# Reshaping a minibinder against a DsrE family protein

The target is a DsrE family protein, or one domain of it: MNYLLIINSSETETIWNAFRFGSAALSRGHTVSAFLLGPAVEIEQLGDERFDVQKLLLRFDELGGVALSCGTCLRIRKMDAAAVCPMSTMDDLARLTEEADRVLTF

The starting design is a three-helix minibinder of 65 residues: VNRRRERADREKVEEYKRTFRRVYNDEEYSRRERRRRIYRLLRKIRAIGSRRVYEEAERFVDRLL

Every structure and outcome here reflects a computer model's view of the interface, and none comes from a lab measurement.

Two helices face the target. On the first, binder Glu11, Lys12 and Arg22 form salt bridges with target Arg75, Asp92 and Asp80, respectively. Binder Lys12, Glu15 and Tyr16 gather around target Met87, with Tyr16 hydrogen bonding to its backbone, while binder Thr19 rests on target Ala83. On the second helix, binder Arg40 and Lys44 both pair with target Asp61, and binder Leu41 and Ile48 lie against target Pro86 and Leu68.

Round 1. Swapping binder Glu15 to Ser and Ala47 to Leu seems to help greatly in the prediction. Glu15 hydrogen bonds to the backbone of target Ala81, but it also holds a negative charge near target Asp80. Serine gives up the bond, removes that charge and still touches target Met87. Leu47 only grazes target Val66 and Arg95. Relief of repulsion is a plausible explanation, though the swaps are not tested separately. Both carry forward.

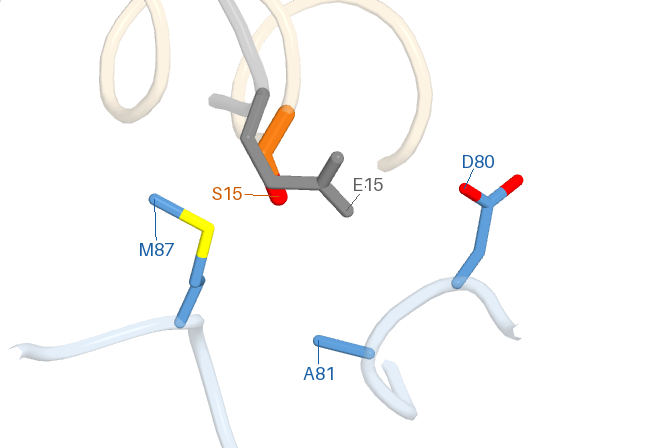
Glu15 to Ser near target Asp80, Ala81 and Met87, with the old side chain gray, the new one orange and target residues blue. Dashes in these pictures mark polar contacts in a single prediction; a bond that most other predictions lack is treated as absent in the text.

Round 2. When Ser15 to Met, Thr19 to Ala, Glu55 to Asp and Glu58 to Arg are applied, predicted binding weakens sharply against the best design so far. Met15 keeps the contact with target Met87, while Ala19 loses the one with target Ala83. Positions 55 and 58, on the third helix, make no lasting target contact. These modest differences do not explain so large a drop, and the swaps are discarded.

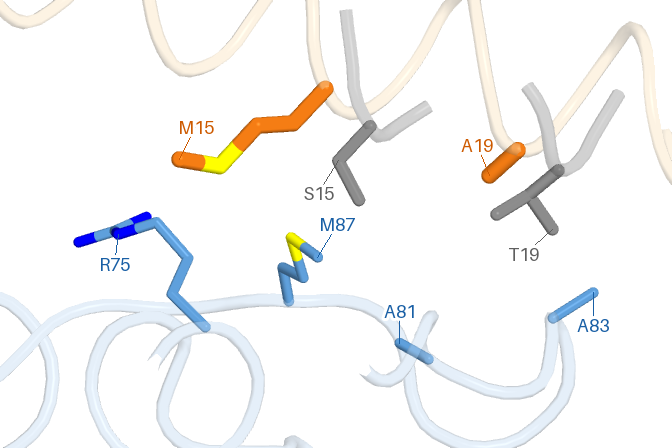
Ser15 to Met and Thr19 to Ala, with target Arg75, Ala81, Ala83 and Met87.

Round 3. According to the prediction, the variant with Tyr16 to Leu, Arg18 to Asp, Thr19 to Tyr and Lys44 to His binds far worse than the best design so far. Leu16 loses the hydrogen bond to target Met87, and Asp18 and His44 lose the salt bridges to target Asp80 and Asp61. Tyr19 finds a hydrogen bond to target Asp61, but the binder shifts and its Arg22 lets go of target Asp80 and Ala81. The new contacts probably cannot repay so many lost polar links.

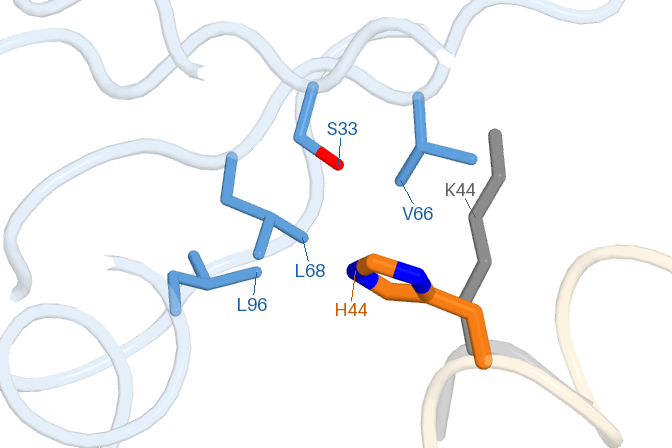
Lys44 to His near target Val66, Leu68 and Leu96, with the old binder laid onto the new pose.

Round 4. With Thr19 to Ala and Arg43 to Glu, the modelled binder appears to hold the target more tightly. Here alanine stays against target Ala83, and position 43 has no steady partner before or after. Binder Leu41 and Lys44 gain contacts with target Ala83, while binder Arg22 trades target Asp80 for target Glu44. A smaller residue 19 may let its neighbors settle in this setting, although the charge reversal could also contribute. Both swaps carry forward.

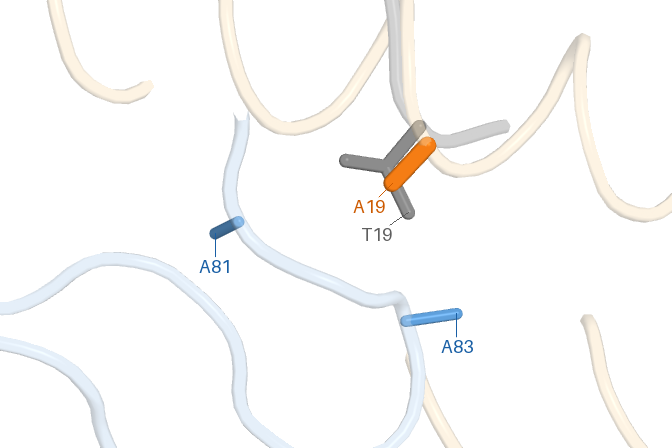
Thr19 to Ala beside target Ala81 and Ala83.

Round 5. Arg40 to Thr with Leu47 to Phe is likely a setback for predicted binding. Arginine reaches both the carboxylate of target Asp61 and the backbone of target Gly65, whereas the short, neutral threonine only brushes Asp61. Phe47 settles against target Val66 and Leu96, but binder Lys44 loses its contacts with target Val66 and Ala83. The added nonpolar contact apparently falls short of the losses, and neither swap stays.

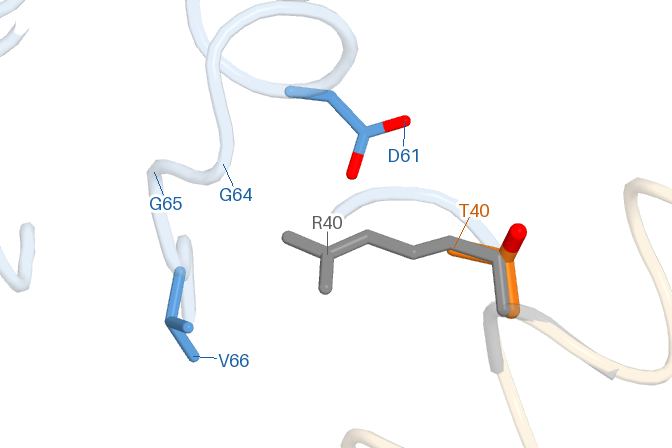
Arg40 to Thr beside target Asp61, Gly64, Gly65 and Val66.

Round 6. Changing Asn2 to Ser and Arg7 to Glu seems to do nothing to computed binding. Neither position engages the target before or after, which may be why even a charge reversal passes unnoticed. The best design so far stands.

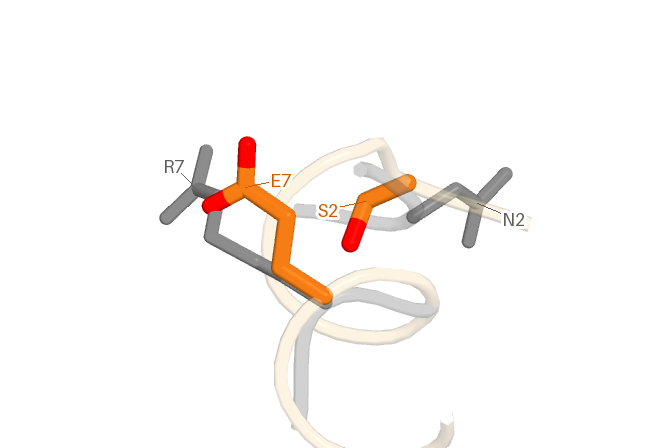
Asn2 to Ser and Arg7 to Glu, with no target residue near enough to draw.

Round 7. When Ser15 to Ile and Leu41 to Ile are applied, the hold on the target is expected to weaken greatly. Ser15 normally touches target Met87, and Leu41 covers target Ala83 and Pro86. The variant cannot be placed reliably, so its contacts are unknown. Isoleucine branches close to the backbone and might fit one of these helical sites poorly, but that is conjecture.

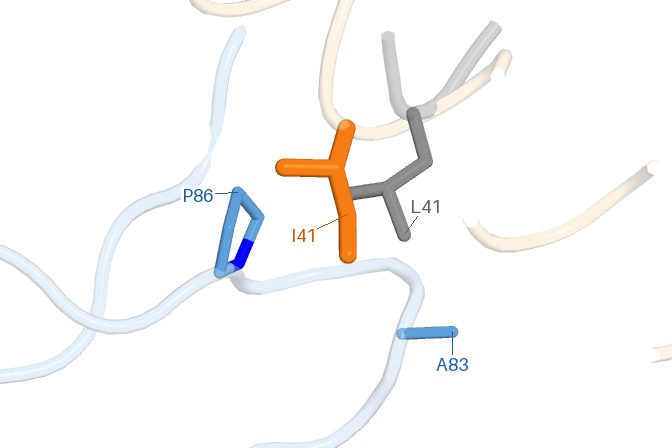
Leu41 to Ile beside target Ala83 and Pro86.

Round 8. The prediction has the variant with Lys12 to His, Ala19 to Met, Arg22 to His and Arg40 to Lys binding far worse than the best design so far. No dependable arrangement emerges. The replaced basic residues pair with target Asp92, Glu44 and Asp61, and mostly neutral histidine would be a weak substitute in the first two pairs. Methionine might also crowd target Ala83, but no single swap can be blamed.

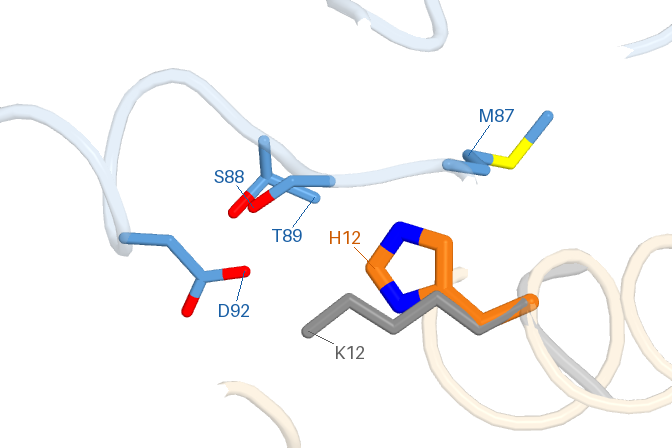
Lys12 to His near target Met87, Thr89 and Asp92, with the variant laid onto the earlier design's pose.

Round 9. With Glu11 to Ala, Ser15 to Asn, Tyr16 to Lys and Arg40 to Lys, the binder is predicted to bind much less tightly. Its position on the target is again uncertain. The first three swaps all alter residues around target Met87, removing an aromatic ring and the acid that pairs with target Arg75. Lys40 keeps its charge but lacks arginine's broad hydrogen-bonding tip. Any of these could contribute.

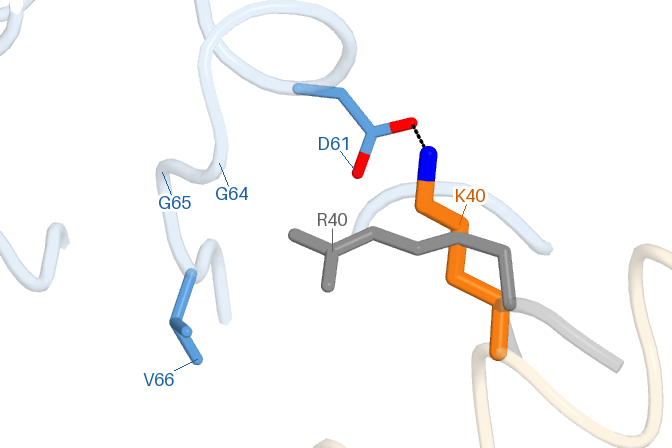
Arg40 to Lys beside target Asp61, Gly64, Gly65 and Val66.

Round 10. Ser15 to Phe with Glu28 to Ser is likely a wash for modelled affinity. The ring touches target Leu74 and Asp80 as well as Met87, while binder position 28 sits in a loop and engages nothing. Position 15 evidently has room for a large neutral side chain, yet more contact brings no clear gain. Neither swap is kept.

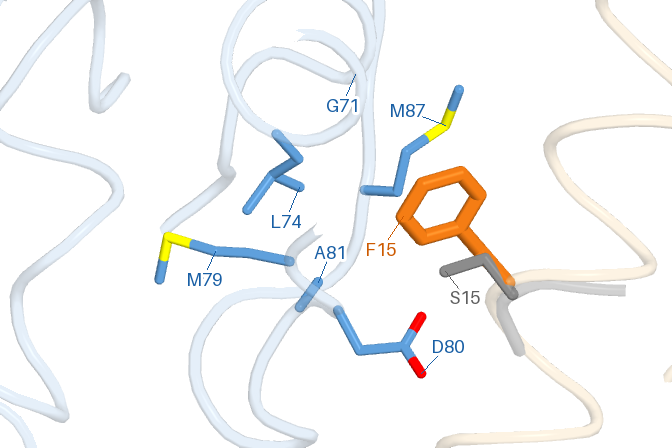
Ser15 to Phe among target Leu74, Met79, Asp80 and Met87.

Round 11. Changing Tyr16 to Phe, Arg18 to Trp, Leu41 to Val and Lys44 to Arg seems to hurt predicted binding badly. With no trustworthy placement, only the old contacts offer clues. Phe16 lacks the hydroxyl that can bond to the backbone of target Met87, and Trp18 cannot form a salt bridge with target Asp80. Arg44 may fit poorly where lysine reaches target Asp61, Ala83 and Val84, and Val41 has less reach toward target Pro86.

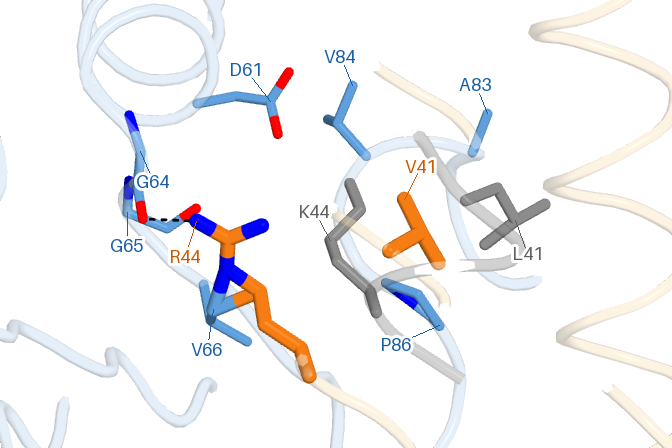
Lys44 to Arg and Leu41 to Val, with target Asp61, Val66, Ala83, Val84 and Pro86.

Round 12. When Arg18 to Ile, Arg22 to Ile, Arg40 to Val and Leu41 to Val are applied, computed binding falls steeply. The model finds no convincing way to seat the binder. The arginines pair with target Asp80, Glu44 and Asp61, so nonpolar replacements probably leave this acidic surface short of partners.

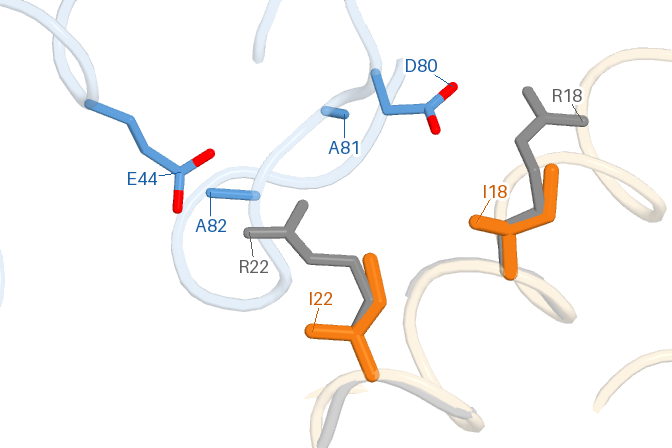
Arg22 to Ile and Arg18 to Ile near target Glu44, Asp80 and Ala81, with the variant laid onto the earlier design's pose.

Round 13. According to the prediction, the variant with Asn2 to Ser, Leu41 to Val, Gly49 to Ala and Glu55 to Asp binds better than the best design so far. Val41 keeps target Ala83 but releases Pro86, and the other swapped positions make no lasting target contact. Binder Leu47 now rests on target Val66 and binder Ile48 adds target Ser88 and Asp92, while binder Lys44 loses its bond to target Ala83. A smaller residue 41 or a stiffer loop at 49 may help seat the end of the second helix. All four swaps carry forward.

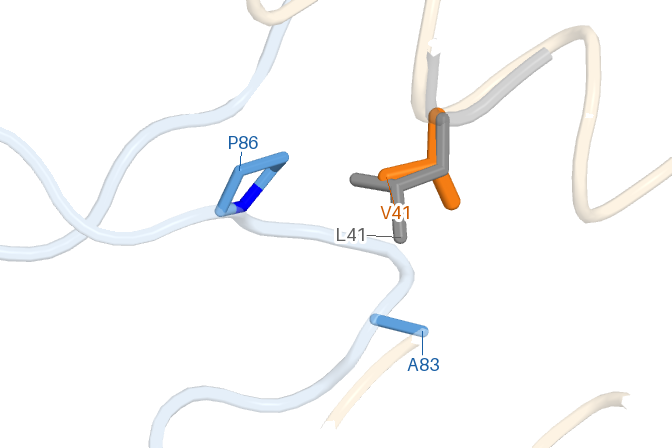
Leu41 to Val beside target Ala83 and Pro86.

Round 14. With Arg5 to Gln, Arg37 to Leu, Val41 to Leu and Ala57 to Met, the modelled binder appears to bind about as tightly. Leu41 regains target Pro86, and the other new residues stay clear of the target. Binder Lys12 and Lys44 gain contacts with target Met87 and Ala83, while binder Arg22 and Ile48 lose theirs with target Ala81 and Asp92. This even trade suggests that either leucine or valine can serve at 41. The swaps are not kept.

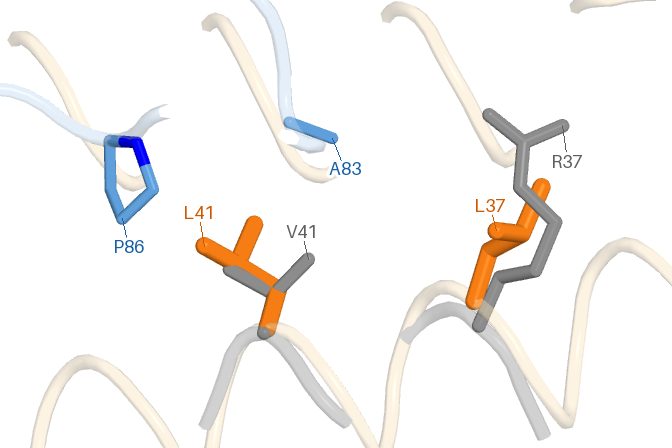
Val41 to Leu and Arg37 to Leu, with target Ala83 and Pro86.

Round 15. Ala8 to Glu with Arg37 to Leu is predicted to be a setback. Glu8 brings a negative charge close to target Asp91. Leu37 now touches target Val84, while binder Arg40 loses contacts with target Gly64 and Gly65, and binder Leu47 leaves target Val66. Either repulsion or the disturbed second helix could be responsible, and both swaps are dropped.

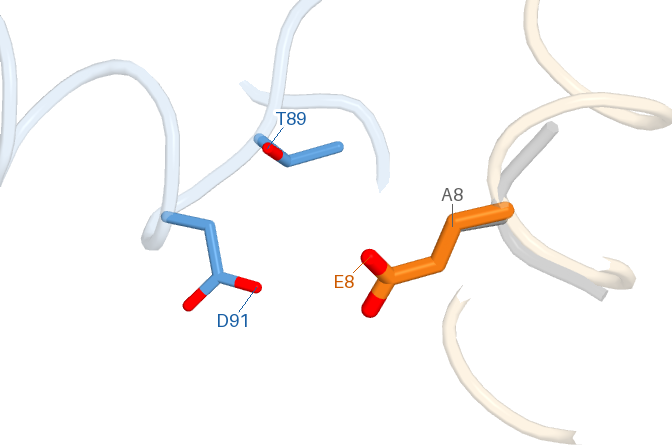
Ala8 to Glu beside target Thr89 and Asp91.

Round 16. Changing Ala8 to Glu and Arg21 to Leu seems to leave predicted binding as it is. Glu8 again approaches target Asp91, and position 21 has no steady partner. That like-charge pairing alone is therefore unlikely to explain round 15. Since Leu37 is also tolerated in round 14, the cost probably depends on the combination. The best design so far is unchanged.

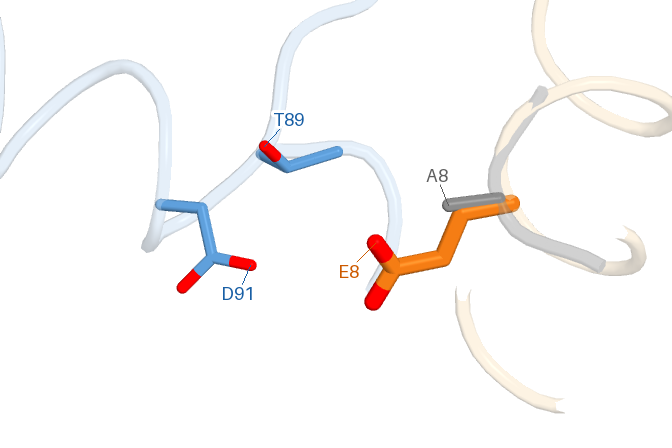
Ala8 to Glu, with target Thr89 and Asp91.

Round 17. When Arg40 to Tyr and Lys44 to Thr are applied, binding is expected to weaken drastically. Both salt bridges to target Asp61 vanish along with both residues' backbone hydrogen bonds, leaving Tyr40 against target Gly64 and Thr44 against target Val66. The binder shifts, its Tyr16 losing target Met87 and its Arg18 no longer lying against target Asp80. This suggests that the basic pair helps position both helices. The swaps are discarded.

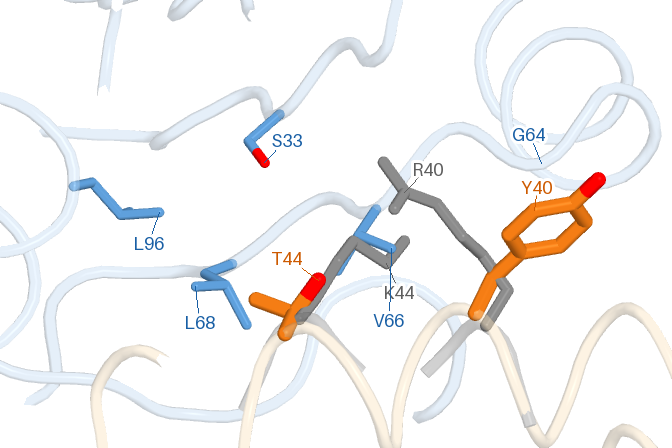
Lys44 to Thr and Arg40 to Tyr near target Gly64, Val66 and Leu68, with the old binder laid onto the new pose.

The best design overall comes from round 13: VSRRRERADREKVESYKRAFRRVYNDEEYSRRERRRRIYRVLEKIRLIASRRVYDEAERFVDRLL

It carries Asn2 to Ser, Glu15 to Ser, Thr19 to Ala, Leu41 to Val, Arg43 to Glu, Ala47 to Leu, Gly49 to Ala and Glu55 to Asp. Its interface is modelled with confidence, and it is predicted to bind far better than the start.

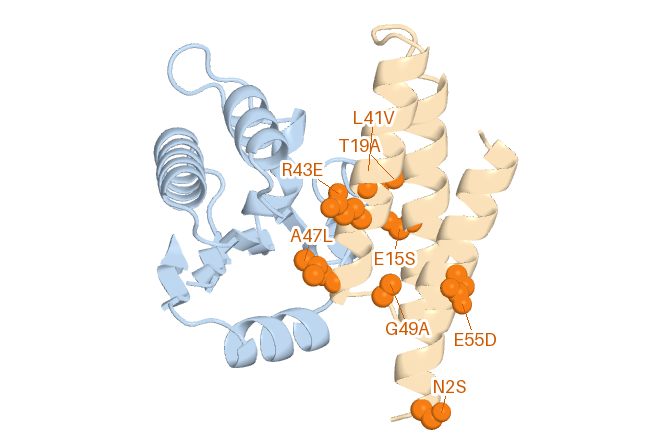
The final complex, with the target pale blue, the binder pale orange and side chains that differ from the start as orange spheres.

Against this target, the predictions favor complementary charges around a nonpolar center. Binder Arg40 and Lys44 supply long, basic side chains for target Asp61 and nearby backbone. Binder Arg18 and Arg22 meet target Asp80, binder Lys12 meets target Asp92, and binder Glu11 meets target Arg75. In the center, binder Tyr16 offers a ring and a hydrogen bond to the target's Pro86 and Met87 stretch, while nonpolar binder Ile45, Leu47 and Ile48 cover target Pro86, Val66 and Leu68.

The favored binders also have a neutral residue at 15, either serine or phenylalanine, a small alanine at 19, and valine or leucine at 41. The main thing to avoid is trading salt bridges and backbone hydrogen bonds for nonpolar contact. Every variant that alters binder Tyr16, Arg18, Arg40 or Lys44 is predicted to bind worse, although those swaps always come with others, so their individual costs remain uncertain.